# Mutating a minibinder against a bacterial UPF0175 family protein

The target was a bacterial UPF0175 family protein.

Target sequence: MTLVIPDEILLEARLSPSELRVELAVYLYEKKRISIGKARKMAGLSLIDFQKALTQRNVYIHYDVIELETDLKNLNLT

Starting binder sequence: MTISEKMRAAMEKNPAFKRFVKRWVKKFLDDDDVDEDLEELLDGIDDFSNGPGSILKRIFERYLAVVESQ

Modelled complex:
């Protein structure tokens, strides 16, 4: 399944295909629909550039405190 | 030393830590290209901004603190 957006619509919106891809990737990540890894690949950006795109839009990287604590506990047992 | 330099040194010295970091990267990025993803992450982690993205830097600092105390 592939999303096709007509050039006429992008020209009216004043968006390049790459710009729209970034907007969609950030939206899907913010809504917790996809992981940060999938989102940055969809956006066609490095991880650091995708992080900058999130920052510019006031979207925080999601992180689970319980998962972090579990990882720290497991790491301490090594 | 930078965070990336500390991470690389710790992984070289401690195979169990390297396996932990690779599992973490696979889980976090939801991607099977773990070695490539890890290299990209380490190349960029020192340049992460102090804004929302700085949490990745802080997470690695927490992991380093545990491993370096062993």
């Amino acid at each position: 399944m592939t999303l096709v957006i007509p050039d006429e619509i992008l020209l009216e919106a004043r968006l390049s295909p790459s710009e729209l891809r970034v907007e969609l990737a950030v939206y899907l990540y913010e809504k917790k629909r996809i992981s940060i890894g999938k989102a940055r690949k969809m956006a066609g950006l490095s991880l650091i550039d995708f992080q900058k795109a999130l920052t510019q839009r006031n979207v925080y990287i999601h992180y689970d405190v319980i998962e972090l604590e579990t990882d720290l506990k497991n790491l301490n047992l090594t | 030393m930078t965070i990336s330099e500390k991470m690389r040194a710790a992984m070289e010295k401690n195979p169990a830590f390297k396996r932990f970091v690779k599992r973490w990267v696979k889980k976090f990025l939801d991607d099977d290209d773990v070695d490539e993803d890890l290299e990209e992450l380490l190349d960029g982690i020192d340049d992460f901004s102090n804004g929302p993205g700085s949490i990745l830097k802080r997470i690695f600092e927490r992991y380093l603190a545990v491993v370096e105390s062993q």

Nothing was tested at the bench, so every structure and every change in binding described here is a computed prediction.

## L29F, E40P and P52L

With L29F, E40P and P52L together, predicted affinity decreased relative to the starting design, which remained the reference. Binder E40 had formed a salt bridge with target R40 and a hydrogen bond to the backbone of target L47. Proline could make neither and rested against target I48. Binder F29 reached target I36, binder L52 met target Q51 and I61, and the pose shifted, so no single mutation could be blamed.

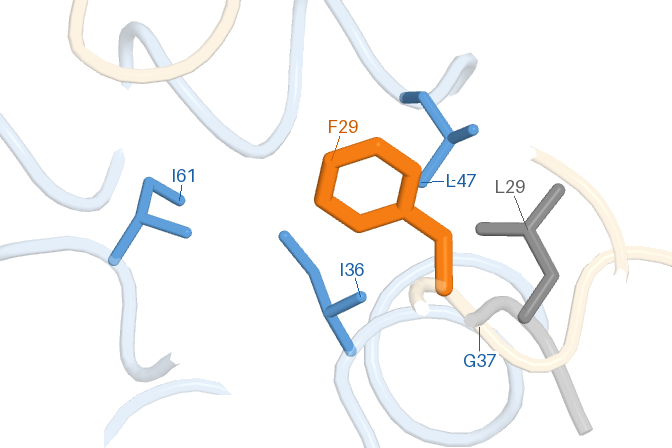
L29F is shown with the old side chain in gray, the new one in orange, and target I36, G37, L47 and I61 in blue. Here and below, any dashes link polar atoms that lie close in one sampled model; the description keeps to bonds found in a majority of the models.

## E40K

The E40K mutant was predicted to bind worse. Glutamate had engaged target R40, S46 and L47, whereas lysine found no lasting partner. Its positive charge was probably unwelcome beside the arginine, and it could not accept a hydrogen bond from the target's backbone.

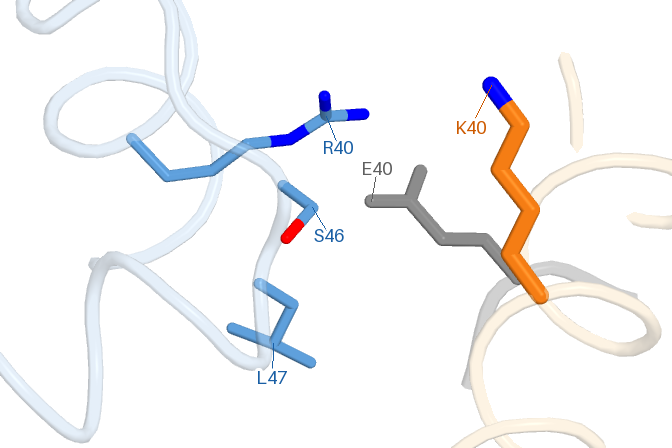
E40K is shown with target R40, S46 and L47.

## P52I

P52I increased predicted affinity, and this mutant became the reference. In the binder's fourth helix, proline had lain against target T55, V59 and Y60. Isoleucine instead touched target I36 and formed a backbone hydrogen bond to target Q51. Replacing proline frees a backbone NH, which may have helped, although the whole pose also moved and binder E40 lost its salt bridge.

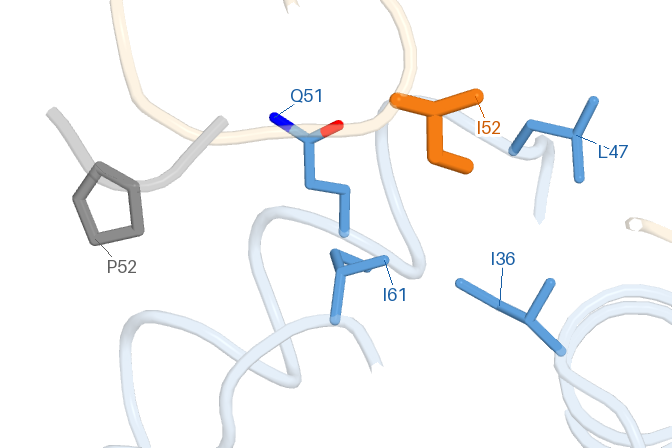
P52I is shown with target I36, L47, Q51 and I61, with the old binder laid onto the new pose.

## F28E

The modelled interface deteriorated with F28E. Phenylalanine, in the binder's second helix, had contacted target I36 and Y63, and glutamate kept only the latter. Placing a charge against this largely nonpolar patch was probably costly.

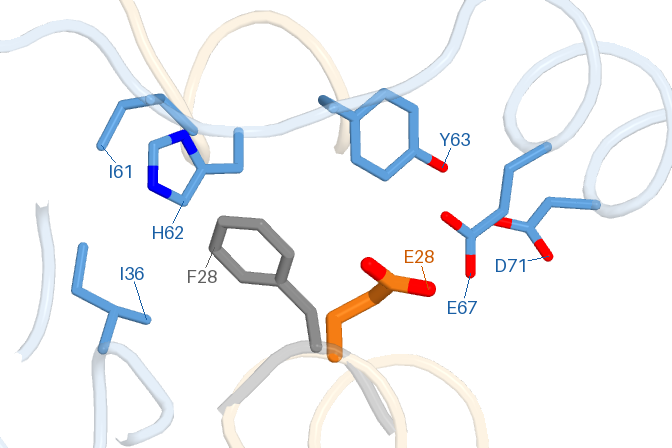
F28E is shown among target I36, I61, Y63 and E67.

## D33P

D33P left predicted affinity about the same and was not kept. This binder loop position lost its salt bridge to target K41, while binder W24 gained a hydrogen bond to target D71. Either the bridge contributed little or adjustments elsewhere offset its loss.

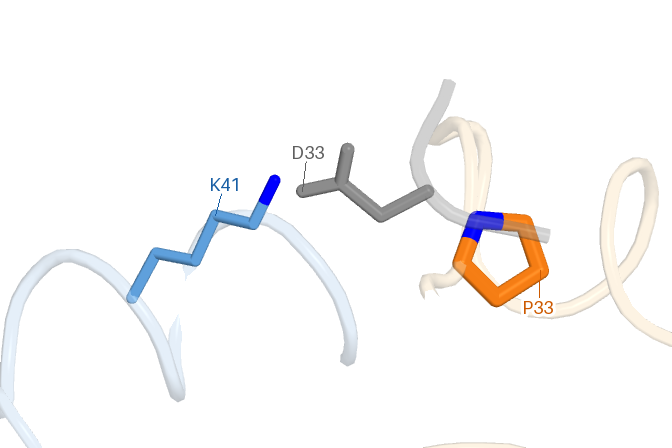
D33P is shown beside target K41.

## V66I

The V66I mutant was expected to be a stronger binder and became the reference, with P52I retained. Near the end of the binder's fourth helix, valine had touched only target L77, while the longer isoleucine also reached target L75. That reach may have helped, as may a new salt bridge between binder R58 and target E69.

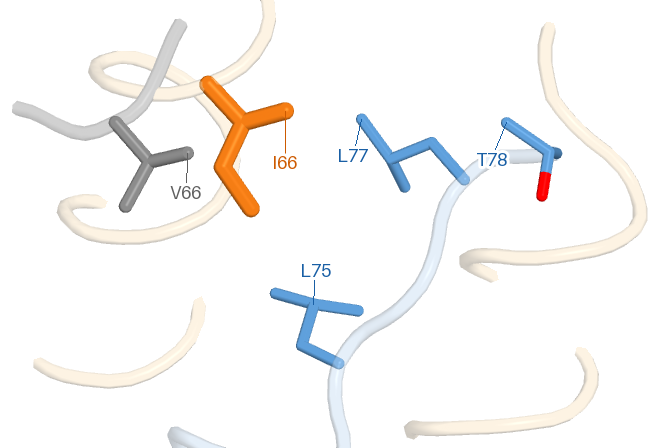
V66I is shown with target L75, L77 and T78.

## F17Y, D33L and E40L

Predicted affinity decreased sharply with F17Y, D33L and E40L. Binder Y17 settled against target L77, but binder L33 gave up the salt bridge to target K41. Binder L40 merely grazed target I48, where glutamate had hydrogen-bonded to the backbone of target L47 and I48. The earlier single mutations made position 40 the likelier culprit, though this mutant did not isolate it.

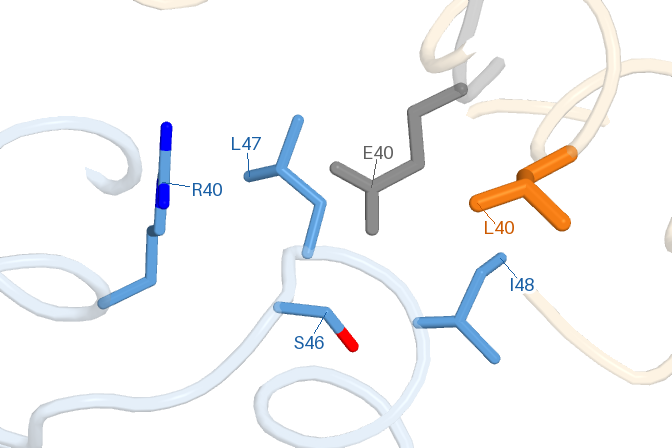
E40L is shown with target R40, S46, L47 and I48.

## E40Y

E40Y was predicted to bind far worse. Tyrosine, in the binder's third helix, still contacted target L47 and I48 and formed a hydrogen bond to target S46. However, glutamate's bonds to the target backbone disappeared, as did the bridge from binder D37 to target R40. A bulky neutral ring apparently could not stand in for a carboxylate.

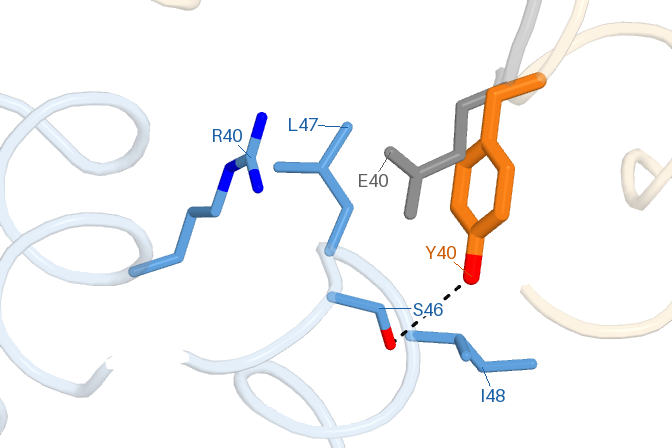
E40Y is shown with target R40, S46, L47 and I48.

## L29Y

The modelled interface deteriorated greatly with L29Y, in the binder's second helix. Tyrosine kept leucine's contact with target L47 and added target I36, but the backbone-to-backbone hydrogen bond with target G37 was lost. The ring may have fitted poorly where the chains approached so closely.

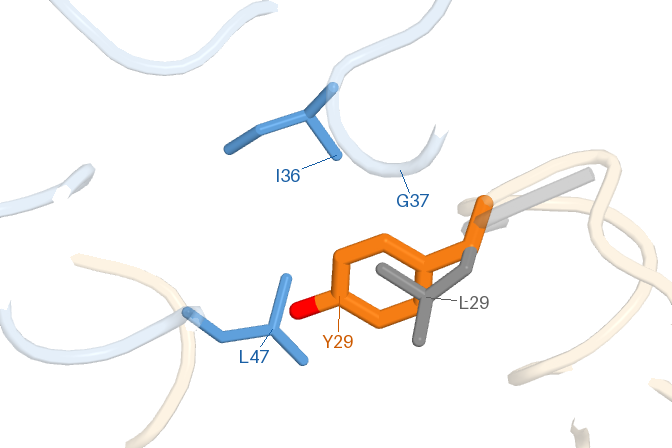
L29Y is shown with target I36, G37 and L47.

## K27R, F28M and R62E

Together, K27R, F28M and R62E improved the modelled interface, and all were carried into the new reference. Binder K27 had paired with target D71, and arginine bridged to target E67 as well. Binder M28 kept contact with target Y63 but let go of target I36 and I61. Binder E62 stayed against target L72 and L75 while losing the bridge to target E69. Elsewhere, binder E40 regained its bridge to target R40. Better charge pairing overall was plausible, but no mutation could be credited individually.

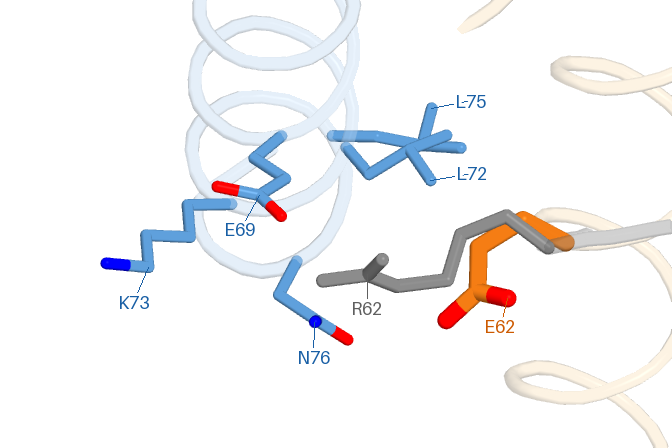
R62E is shown with target E69, L72, K73 and L75.

## L29H

The L29H mutant was expected to be a much weaker binder. Histidine preserved leucine's backbone hydrogen bonds to target S35 and G37 and its contact with target L47, so the local contacts did not explain the result. Farther away, binder D47, S49 and N50 lost contacts with target I48 and K52. A polar ring may have suited the site less than an aliphatic chain.

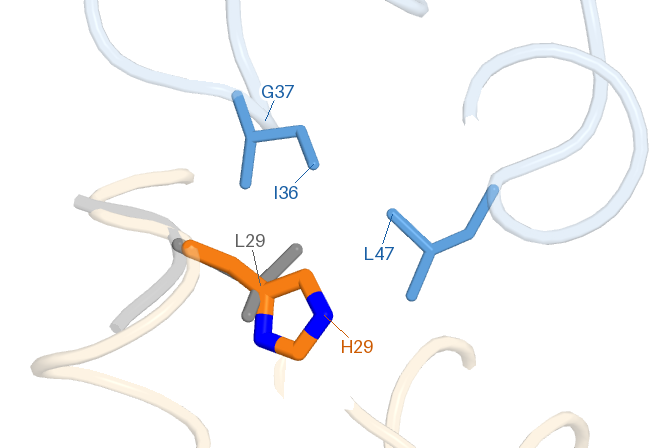
L29H is shown with target I36, G37 and L47.

## F20I

F20I caused a large decrease in predicted affinity. From the binder's second helix, phenylalanine had spanned target N74, L75 and T78, whereas isoleucine reached only L75. Binder F17 also lost its hold on that leucine. The broad ring probably covered this end of the target in a way the shorter, branched chain could not.

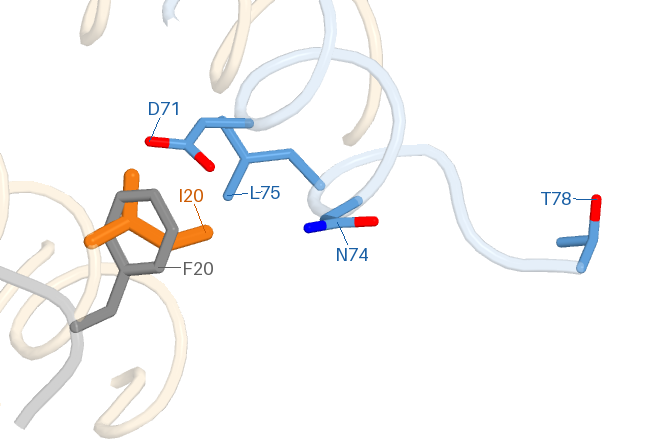
F20I is shown with target D71, N74, L75 and T78.

## I66N

I66N was predicted to bind about as well as the reference, which kept isoleucine. Nonpolar contact with target L75 and N76 gave way to a hydrogen bond with N76. The position thus seemed able to use either kind of interaction, so the earlier gain over valine need not have come from hydrophobicity alone.

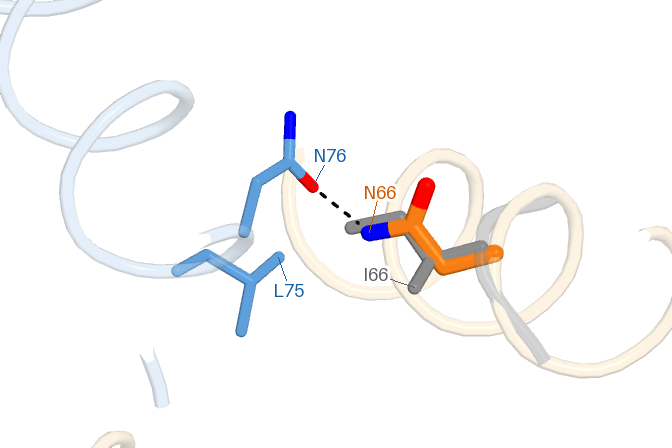
I66N is shown with target L75 and N76.

## D30N, N50V and G51Q

Combining D30N, N50V and G51Q made the modelled interface deteriorate severely. The new binder glutamine added hydrogen bonds to target T55 and the backbone of target V59 and I61. Meanwhile, binder V50 lost asparagine's hydrogen bond to target Q51, and binder positions 29 and 30 lost their backbone bonds to target S35. The added contacts apparently did not make up for the disturbed ones, though each mutation's share was unknown.

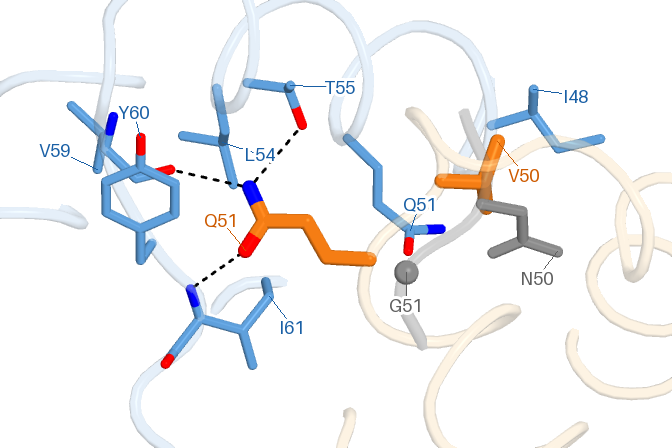
Binder mutations G51Q and N50V are shown with target I48, Q51, T55, V59 and I61.

## F20Y, L29F and I55H

The mutant carrying F20Y, L29F and I55H was predicted to bind far worse. In a shifted pose, binder Y20 left target N74 and T78 for target L68, D71 and L72, while binder H55 stayed against target Y63. Binder F29 lost the backbone bond to target G37. This fitted the poor showing of other rings at position 29, without clearing the accompanying mutations.

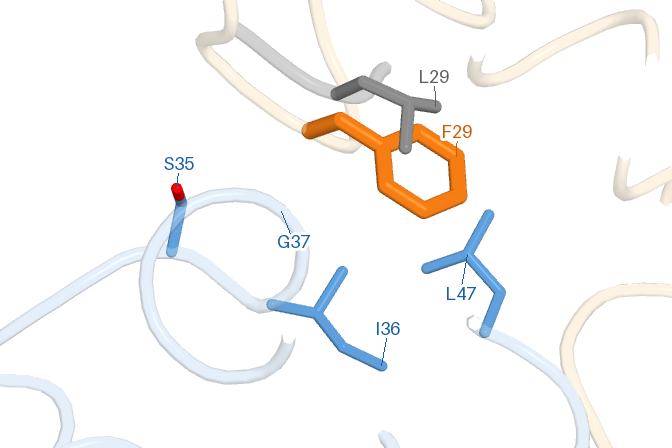
L29F is shown with target S35, I36, G37 and L47.

## E40Y on the updated reference

When E40Y was made on the updated reference, predicted affinity again decreased steeply. Tyrosine still touched target L47 but lost the hydrogen bond to its backbone and the salt bridge to target R40. Binder D33 and D37 lost their bridges too, suggesting that glutamate helped seat this whole acidic stretch.

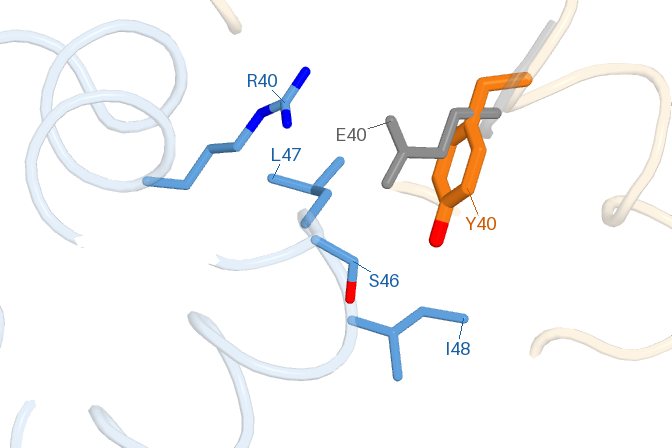
E40Y is shown beside target R40, S46, L47 and I48.

## R27D, M28L and G51Y

Predicted affinity was essentially unchanged by R27D, M28L and G51Y, and the reference stood. Binder D27 lost arginine's bridges to target E67 and D71, while binder L28 still met target Y63. Binder Y51 kept glycine's backbone bond to target Q51, adding contact with target I61 and a hydrogen bond to the backbone of target Y63. Gains and losses may have cancelled.

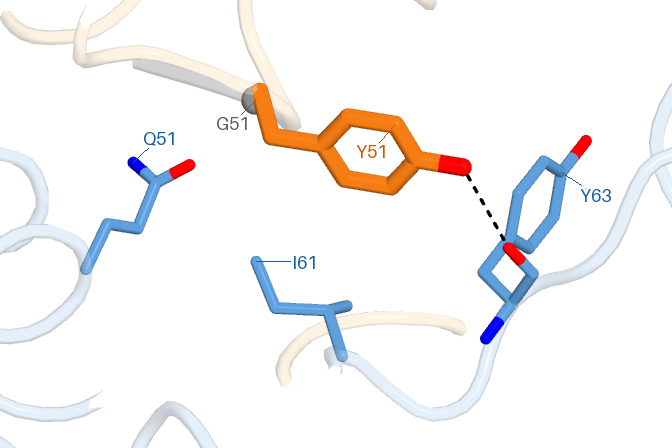
Binder mutation G51Y is shown with target Q51, I61 and Y63.

## D31N

The D31N mutant was expected to be a weaker binder. Asparagine occupied the same binder loop site against target G37 and K41 but could not form aspartate's salt bridge with the lysine. Because the side chains are so similar in shape, the missing charge was the likely cause.

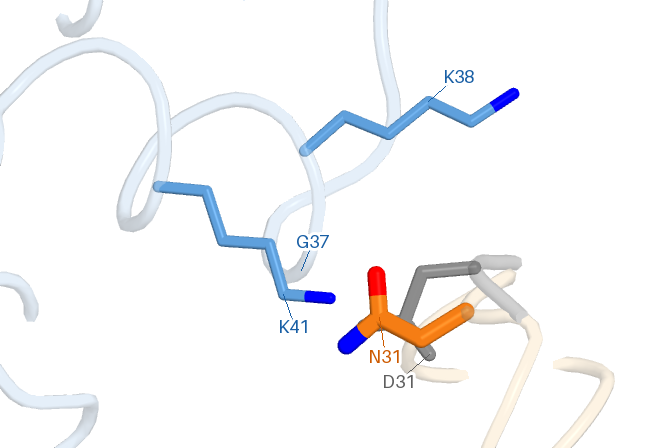
D31N is shown with target G37, K38 and K41.

## R27F

With R27F, the design was predicted to bind far worse. Binder R27 had paired with target E67 and D71, but the mutant could not be placed reliably on the target, so its contacts were unknown. Since aspartate had been tolerated here alongside other mutations, lost bridges might not be the whole explanation. A hydrophobic ring beside these acids may have been a further burden.

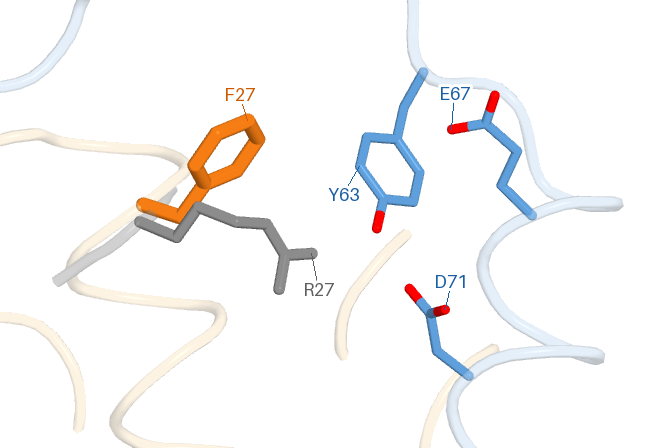
R27F is shown with target Y63, E67 and D71.

## The final design

The best design overall carried K27R, F28M, P52I, R62E and V66I. It was predicted to bind far better than the starting design, and its interface was modelled with confidence.

Final binder sequence: MTISEKMRAAMEKNPAFKRFVKRWVKRMLDDDDVDEDLEELLDGIDDFSNGIGSILKRIFEEYLAIVESQ

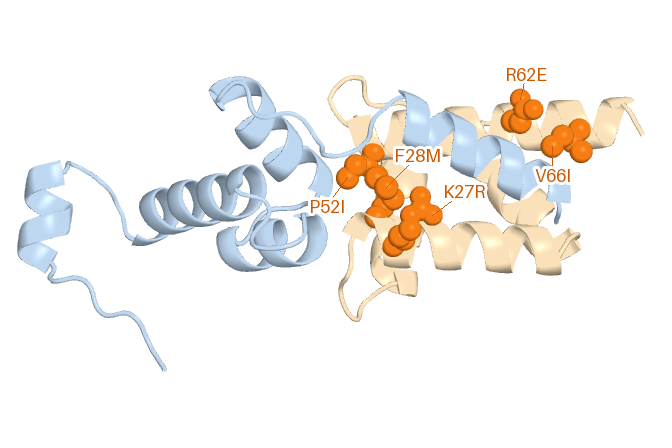
The final complex is shown with the target in pale blue, the binder in pale orange, and the side chains that differ from the start as orange spheres.

## What this target wants from a binder

The predictions favored acidic binder residues facing target R40 and K41. The clearest was binder E40, which also hydrogen-bonded to the target backbone, and every mutant replacing it fared worse. Binder D31 appeared to need its charge, whereas binder D33 was more dispensable. Opposite target E67 and D71, binder R27 offered complementary charge, although its benefit was never isolated.

For nonpolar contacts, the predictions favored phenylalanine at binder position 20 against target L75, leucine at 29 against target G37 and L47, and isoleucine over proline at 52 near target I36 and Q51. Binder position 28 accommodated phenylalanine or, in combined mutants, methionine or leucine. Position 66 did about equally well with isoleucine or asparagine.

The changes to avoid in the binder, according to the predictions, were rings at 29, isoleucine at 20, phenylalanine at 27, glutamate at 28, and removal of the carboxylate at 31 or 40.